# Nanobody mutations against a Methylococcaceae acyl carrier protein

Target, an acyl carrier protein from Methylococcaceae: MDKNTVIAQLAAHLQHSAPEQTGELTPDTPLLDDWFAHSMEVIQMVLFLEQRFGIKLGDADISADNFETLDALSDFVLAKLAG

Starting binder, a nanobody (VHH): QVQLAETGGGLVQPGGARTLSCAASESVSSFELLGWYRQAPGKPRELVAEIDDDGETFYGDSLKGRFTISRDNAANTVNLQMNNLAPEDTALYYCNAWRMPNNVVKSYWGQGTQVTVSS

Folding the sequences together gives this model.
């Protein structure tokens, strides 16, 4: 699975779970102030990642560094898939 | 200007089968992700199936292995084979595609094709 495919899957989830957010998405778009402004949005993303990719997230994985952009989050997902 | 056109909808008896087809105005190999979504009246749109550029597939949880997505590069289509249809499968089915031109995530959607499973 390549990085651009993972980014597309993450973006599809964000647009469906937060339809009020209409801004352009790039791999570098900051997510923490808008898309992940509340803990519910982060929790929904964690559940999506675990279900969609078959990975497990611990408390240390749920961090600003991993969730700040699609670029960071996709790198995290790929690292988890690689083991 | 990417255009997606769904065909194959209609009225189906319970237990029946149907193949939906999505024709694309550009090569289907140019997209990172292709898929089918559906929306029943009064419900949110939900993922049915998706297929990536390597041919890896993913299906929504509620389908119980009854649906199969495939890509036909020669025909330039994305197809959804639906088997053992039930009234709960009644919905407007949308084809979609995703890619990142110029590092921007772009999505494209068809107008949808209605599948109605009679009770």
């Amino acid at each position: 699975m390549d990085k651009n495919t993972v980014i597309a899957q993450l973006a599809a989830h964000l647009q469906h779970s937060a339809p009020e957010q209409t801004g352009e998405l790039t791999p570098d778009t900051p997510l923490l102030d808008d898309w992940f402004a509340h803990s519910m949005e982060v929790i929904q993303m964690v559940l999506f990642l675990e279900q969609r990719f078959g990975i497990k997230l611990g408390d240390a994985d749920i961090s600003a560094d991993n969730f700040e952009t699609l670029d960071a989050l996709s790198d995290f997902v790929l690292a988890k898939l690689a083991g | 200007q990417v255009q997606l056109a769904e065909t194959g909808g209609g009225l189906v008896q319970p237990g029946g089968a149907r193949t939906l087809s999505c024709a694309a105005s550009e090569s289907v190999s140019s997209f990172e992700l292709l898929g089918w979504y559906r929306q029943a009246p009064g419900k949110p749109r939900e993922l049915v199936a998706e297929i990536d550029d390597d041919g890896e597939t993913f299906y929504g949880d509620s389908l119980k292995g009854r649906f199969t997505i495939s890509r036909d590069n020669a025909a330039n289509t994305v197809n959804l084979q639906m088997n053992n249809l039930a009234p709960e499968d009644t919905a407007l089915y949308y084809c979609n595609a995703w890619r990142m031109p110029n590092n921007v995530v772009k999505s494209y959607w068809g107008q949808g094709t209605q599948v109605t499973v009679s009770s």

Residues are numbered sequentially along each chain, not by an antibody scheme. The site on the target includes a helical stretch from N4 to H16, the M1 and D2 that precede it, a loop from E24 to D28, and the helical residues Q51 and R52. The binder's CDR1 lies against the N-terminal helix, CDR2 reaches from the start of that helix to target R52, and CDR3 spans the helix and the loop.

All structures and binding changes here come from computational prediction, and none is measured. Each design is made from the baseline, meaning the best design so far, and is compared with it.

Design 1. Mutation M100P: predicted to make a worse binder. In the baseline, M100 of CDR3 rests against target N4, I7 and P27, bridging the helix and the loop. The proline variant cannot be placed reliably on the target, so its contacts are unknown. Proline is short and restricts the backbone, and either property could disturb that bridge. M100 stays.

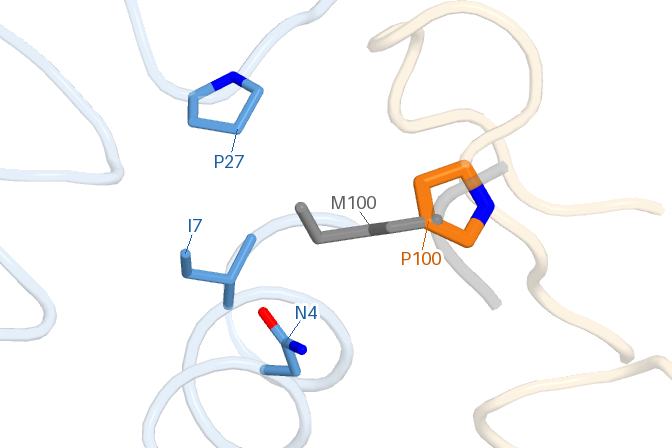
M100P beside target N4, I7 and P27, with the old side chain in gray, the new one in orange and target residues in blue. Each close-up shows one of several predicted models, with close polar atoms joined by dashes; a bond that most other predictions lack is treated as absent in the text.

Design 2. With F58P, the binder is predicted to hold the target less tightly. F58 in CDR2 lies against target R52, and an aromatic ring is generally a good partner for arginine's flat, charged end. The variant has no dependable bound structure. Losing the ring and straining the backbone are both possible causes, and the mutation is dropped.

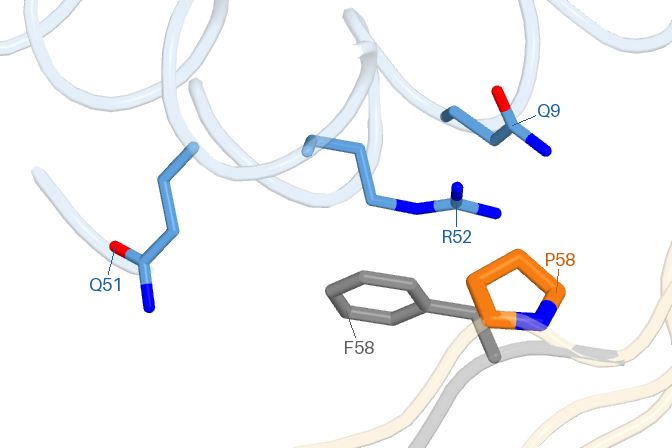
F58P, with the variant laid onto the earlier design's pose, near target Q9, Q51 and R52.

Design 3. The D52L variant is built from the baseline and is computed to be by far the stronger binder. Binder D52, in CDR2, touches target T5. Leucine keeps that contact and extends to target Q9, while binder E32 gains a contact with target A8. A nonpolar side chain probably covers this face of the helix without the cost of partly burying a charge. D52L joins the baseline.

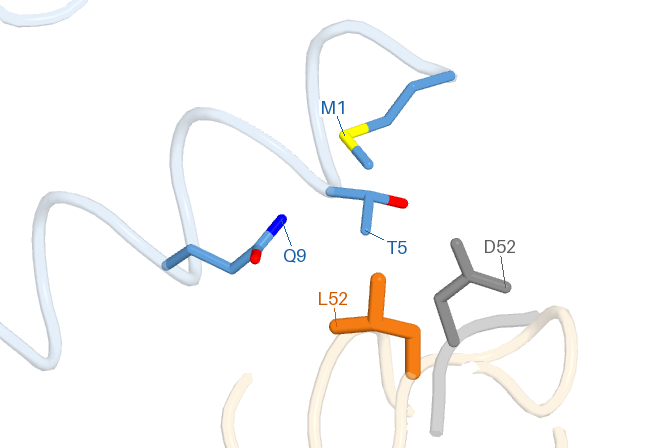
D52L with target M1, T5 and Q9.

Design 4. Mutation F58R: expected to make a far worse binder. The ring that meets target R52 gives way to a positive side chain, and the prediction settles on no trustworthy arrangement of the complex. Repulsion between the two arginines may add to the loss of the ring, though there are no contacts to confirm it. F58 stays.

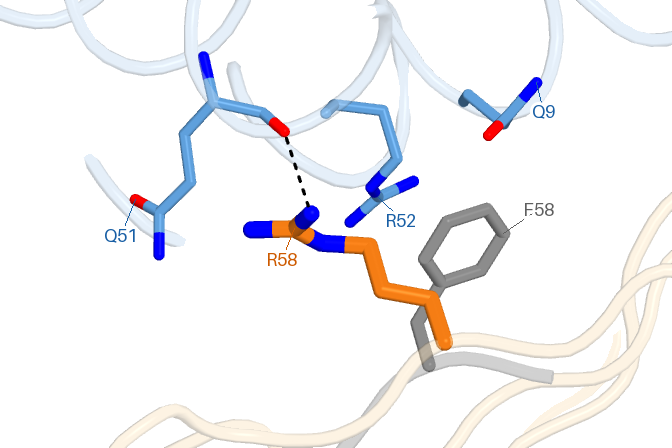
F58R with target Q9, Q51 and R52.

Design 5. With M100F, the modelled binding is weaker. Phenylalanine touches the same target residues as methionine, namely N4, I7 and P27, so the contacts do not explain the loss. Since proline also does worse, this CDR3 position may need a long, flexible chain that can adapt to the space between helix and loop. The baseline keeps M100.

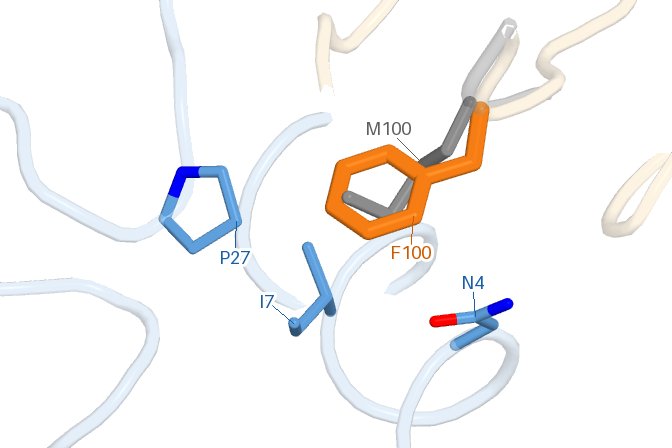
M100F with target N4, I7 and P27.

Design 6. The E50R variant is predicted to be a much weaker binder than the baseline. E50 in CDR2 forms a salt bridge with target R52. Reversing the charge removes that pairing, and the variant has no reliable placement on the target. The likely cause is that an attraction has become a repulsion. E50 is retained.

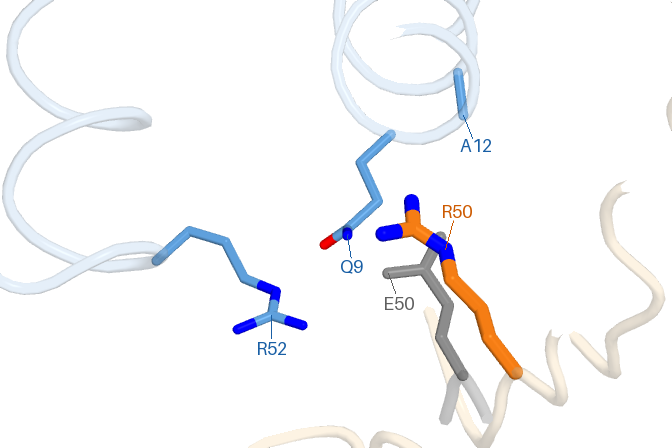
E50R with target Q9, A12 and R52.

Design 7. Mutation F58V: computed to make a far worse binder. Valine still touches target R52, so a hydrophobic contact alone seems insufficient. Proline, arginine and valine all lack the broad aromatic face of phenylalanine, which suggests that the ring is what suits this part of the target. The baseline is unchanged.

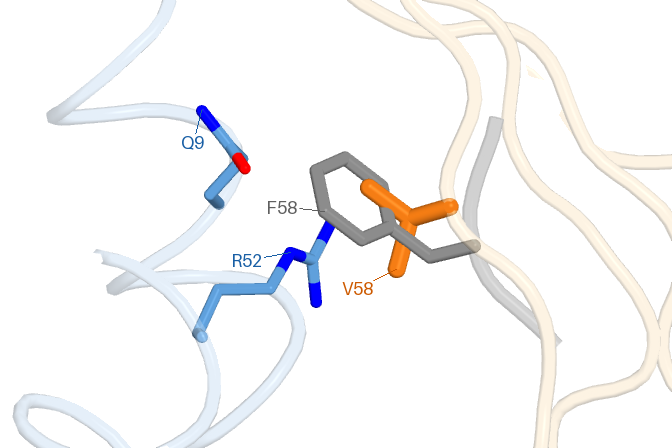
F58V with target Q9 and R52.

Design 8. With E32N, the binder is predicted to grip the target more tightly. E32 in CDR1 touches target N4 and A8 and hydrogen-bonds to T5, but its negative charge sits close to that of target D2. Asparagine keeps the hydrogen bond and lies against N4 and T5, and binder D53 also gains contact with T5. The benefit probably comes from relieving the repulsion while keeping a polar group. E32N is carried forward.

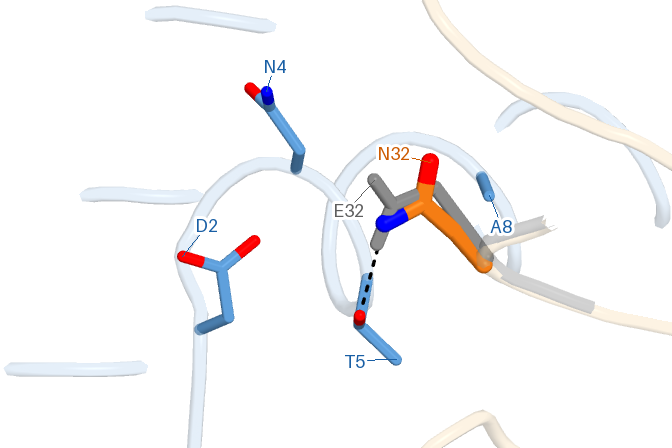
E32N with target D2, N4, T5 and A8.

Design 9. The S107T variant, made from the new baseline, is modelled as a much weaker binder. S107 in CDR3 only grazes target Q15, whereas threonine forms a hydrogen bond to it. That apparent gain leaves the large loss unexplained, and shows that an added hydrogen bond need not improve a design. S107 stays.

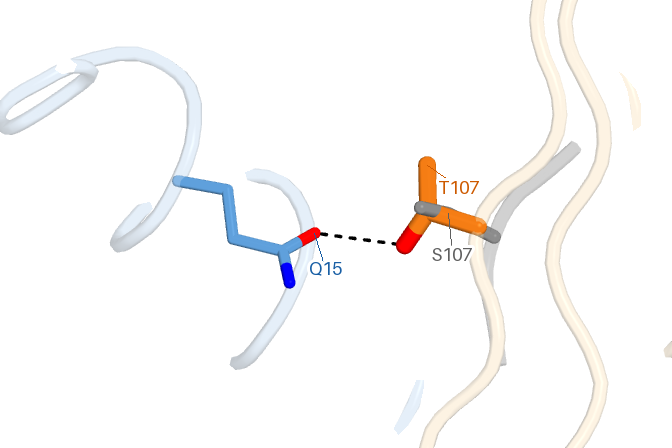
S107T with target Q15.

Design 10. Mutation L52Y: a far worse binder in the prediction. Tyrosine keeps leucine's contacts with target T5 and Q9, reaches M1 and hydrogen-bonds to Q9. Binder F58 also picks up target Q51. These extra contacts do not account for the result, although the larger ring may fit poorly between CDR2 and the helix. L52 is retained.

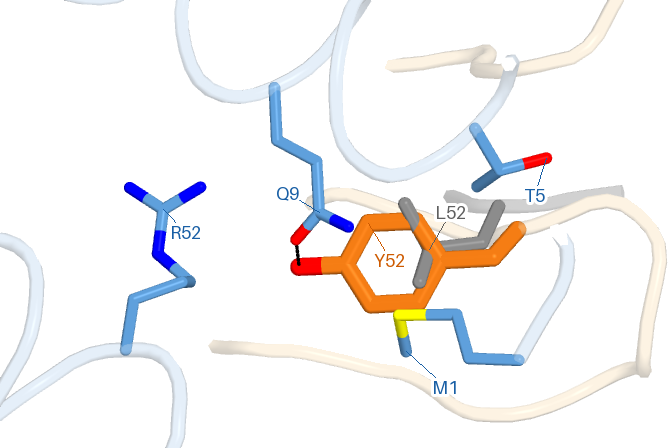
L52Y with target M1, T5, Q9 and R52.

Design 11. With W98V and P101K together, the binder is expected to bind more tightly. Both positions are in CDR3. W98 lies across target A11, A12 and Q15, while the much smaller valine touches A8 instead. Neither proline nor lysine at binder position 101 has a consistent target contact. Valine may sit more easily against the helix, or removing the proline may relax CDR3, but neither mutation is tested alone. Both enter the baseline.

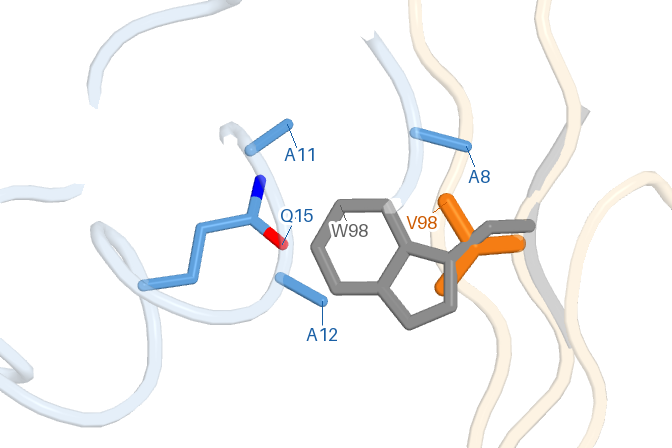
W98V with target A8, A11, A12 and Q15.

Design 12. Built from that baseline, the L52W variant is by far the weaker binder in the computation. Tryptophan keeps target Q9, gives up T5 and reaches M1, R52 and F53, while binder F58 gains target Q51. Elsewhere, binder L33 loses its packing against target A8, as does binder V105 against target L25. Together with the tyrosine result, this suggests that a large ring at binder position 52 disturbs the fit. Leucine stays.

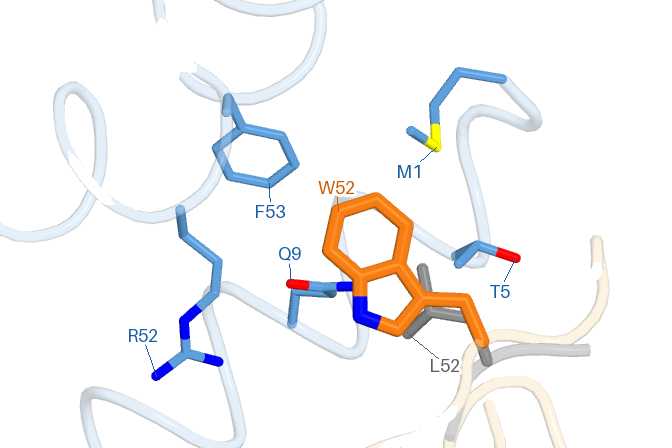
L52W with target M1, T5, Q9, R52 and F53.

Design 13. Mutations N32K and L33Q: predicted to make a worse binder. In CDR1, lysine forms a salt bridge with target D2 and touches N4, T5 and A8, but lacks asparagine's hydrogen bond to T5. L33 sits against target A8 and Q9, whereas glutamine only brushes Q9, A12 and R52. Binder L52 and D53 also lose their packing against target T5, and binder M100 loses target I7. The looser packing may outweigh the salt bridge, though the two mutations cannot be judged separately. Neither is kept.

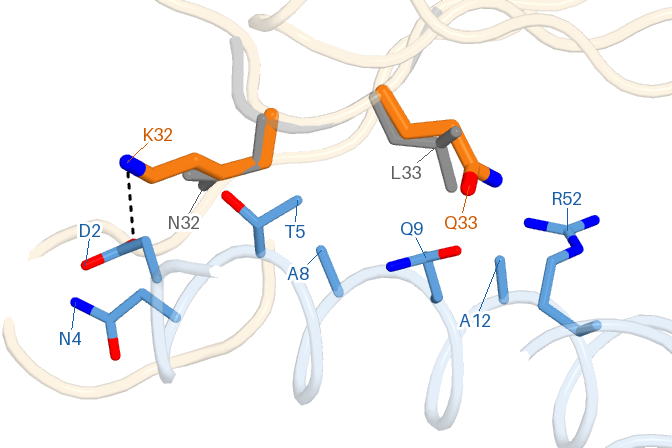
N32K and L33Q with target D2, N4, T5, A8, Q9, A12 and R52.

Design 14. With L33N, predicted binding is much weaker. Asparagine still touches target A8 and Q9, and adds a hydrogen bond to the backbone of A8. A polar amide gives up favorable interactions with water when it enters an interface, and one hydrogen bond may not repay that cost. Leucine's nonpolar surface seems better suited to this patch, and it stays.

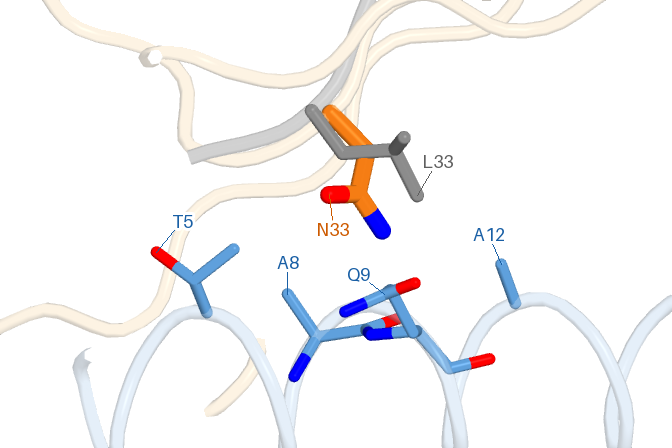
L33N with target T5, A8, Q9 and A12.

Design 15. The variant carrying L33D and F58G is computed to bind far more weakly than the baseline. Aspartate loses target A8 and only skims Q9, and glycine has no side chain to lay against target R52. Binder E50 gains packing against that arginine, but binder N32 loses its hydrogen bond to target T5, and binder V105 its packing against target L25. Other substitutions at each position do poorly alone, so both mutations may contribute. Both are dropped.

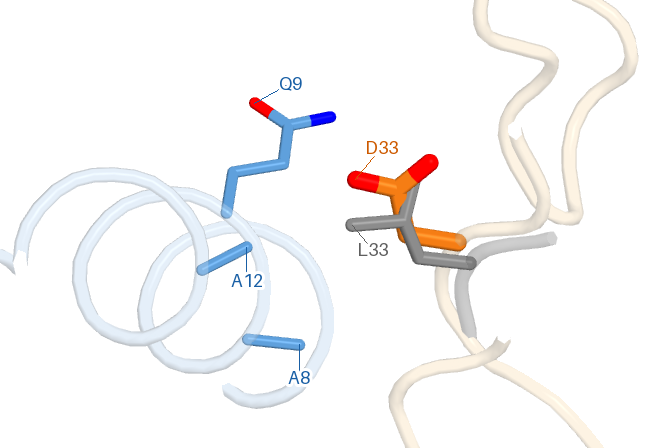
L33D with target A8, Q9 and A12.

Design 16. Mutations D53T and N103V: expected to make a far worse binder. D53 in CDR2 rests against target T5 and hydrogen-bonds to it, while threonine makes only a marginal contact. N103 in CDR3 sits against target P27, while valine just brushes T26 and P27. Contact thins in two separate places, and either or both could cause the loss. The baseline keeps D53 and N103.

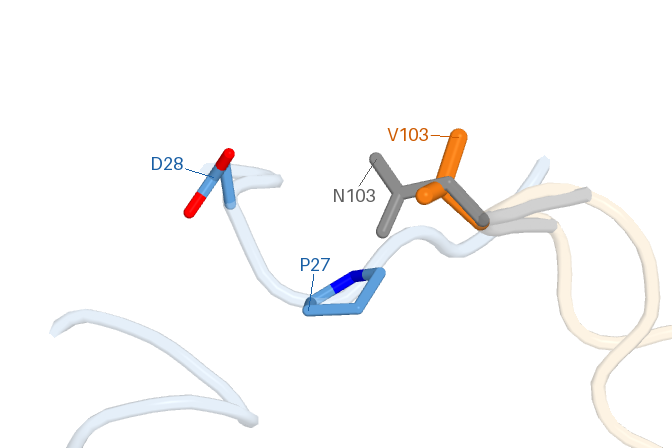
N103V with target P27 and D28.

Design 17. With N32D and F58V, the binder is modelled as binding much less tightly. Aspartate touches target N4 but loses asparagine's hydrogen bond to T5 and its packing against T5 and A8. Binder D53 also loses packing against T5, while valine still meets target R52. A negative charge near target D2 is plausibly unfavorable, but F58V alone causes a large loss in design 7, so the share due to N32D is unknown. Neither is carried forward.

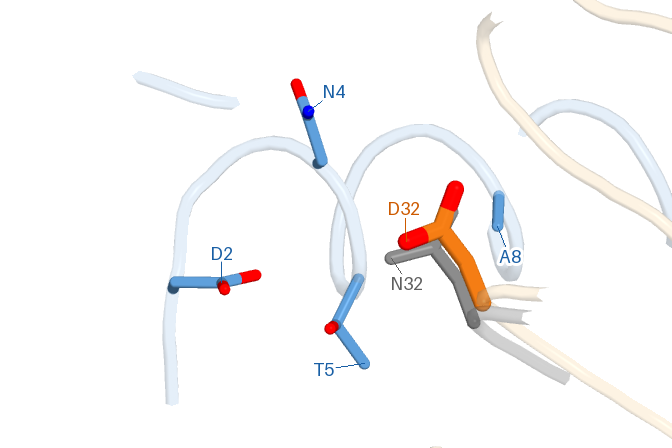
N32D with target D2, N4, T5 and A8.

Design 18. The V105T variant is predicted to be much the weaker binder. V105 in CDR3 lies against target A11 and L25 and makes a backbone-to-backbone hydrogen bond with L25. Threonine keeps that bond and the A11 contact, and adds another hydrogen bond to the L25 backbone. However, packing against L25 disappears, binder L33 loses target A8, and binder M100 loses target I7. The two side chains are similar in shape, which points to a need for nonpolar character here. V105 stays.

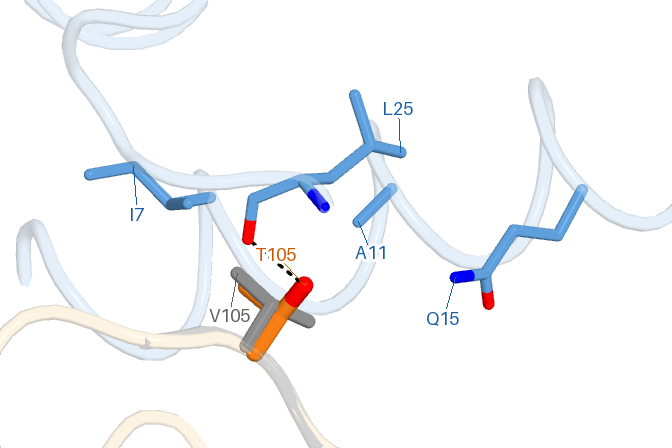
V105T with target I7, A11, Q15 and L25.

The best design overall is design 11, which carries E32N, D52L, W98V and P101K. It is predicted to bind far better than the starting nanobody, and its interface is modelled with confidence.

Final sequence: QVQLAETGGGLVQPGGARTLSCAASESVSSFNLLGWYRQAPGKPRELVAEILDDGETFYGDSLKGRFTISRDNAANTVNLQMNNLAPEDTALYYCNAVRMKNNVVKSYWGQGTQVTVSS

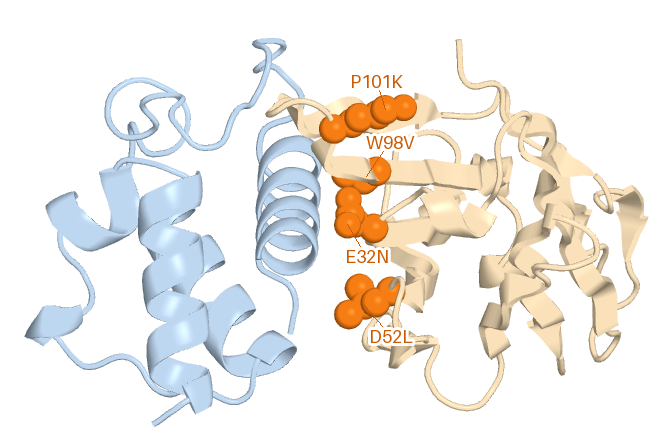
The whole final complex, with the target in pale blue, the binder in pale orange and the side chains that differ from the start as orange spheres.

Along the target's N-terminal helix, the predictions favor medium-sized nonpolar side chains: binder L52 against target T5 and Q9, and binder L33 against target A8 and Q9. Binder V98 also meets A8, although its benefit is seen only together with K101. Near the start of the helix, neutral asparagine is preferred to glutamate at binder position 32, and both N32 and D53 hydrogen-bond to target T5.

At target R52, the predictions favor an acid and an aromatic ring, supplied by binder E50 and F58. Between the helix and the target's loop, they favor the binder's flexible M100 and nonpolar V105, with its backbone hydrogen bond to target L25. Binder Y37, D61, N103 and V104 contact target H16, Q51, P27 and E24 respectively, but none is tested alone.

The binder changes that the predictions disfavor are large rings at 52, polar residues at 33 or 105, a positive charge at 50, loss of the ring at 58, proline or phenylalanine at 100, and threonine at 107. Several designs add a hydrogen bond or salt bridge and still fall behind, so well-fitted nonpolar packing appears to matter more to this target than extra polar contacts.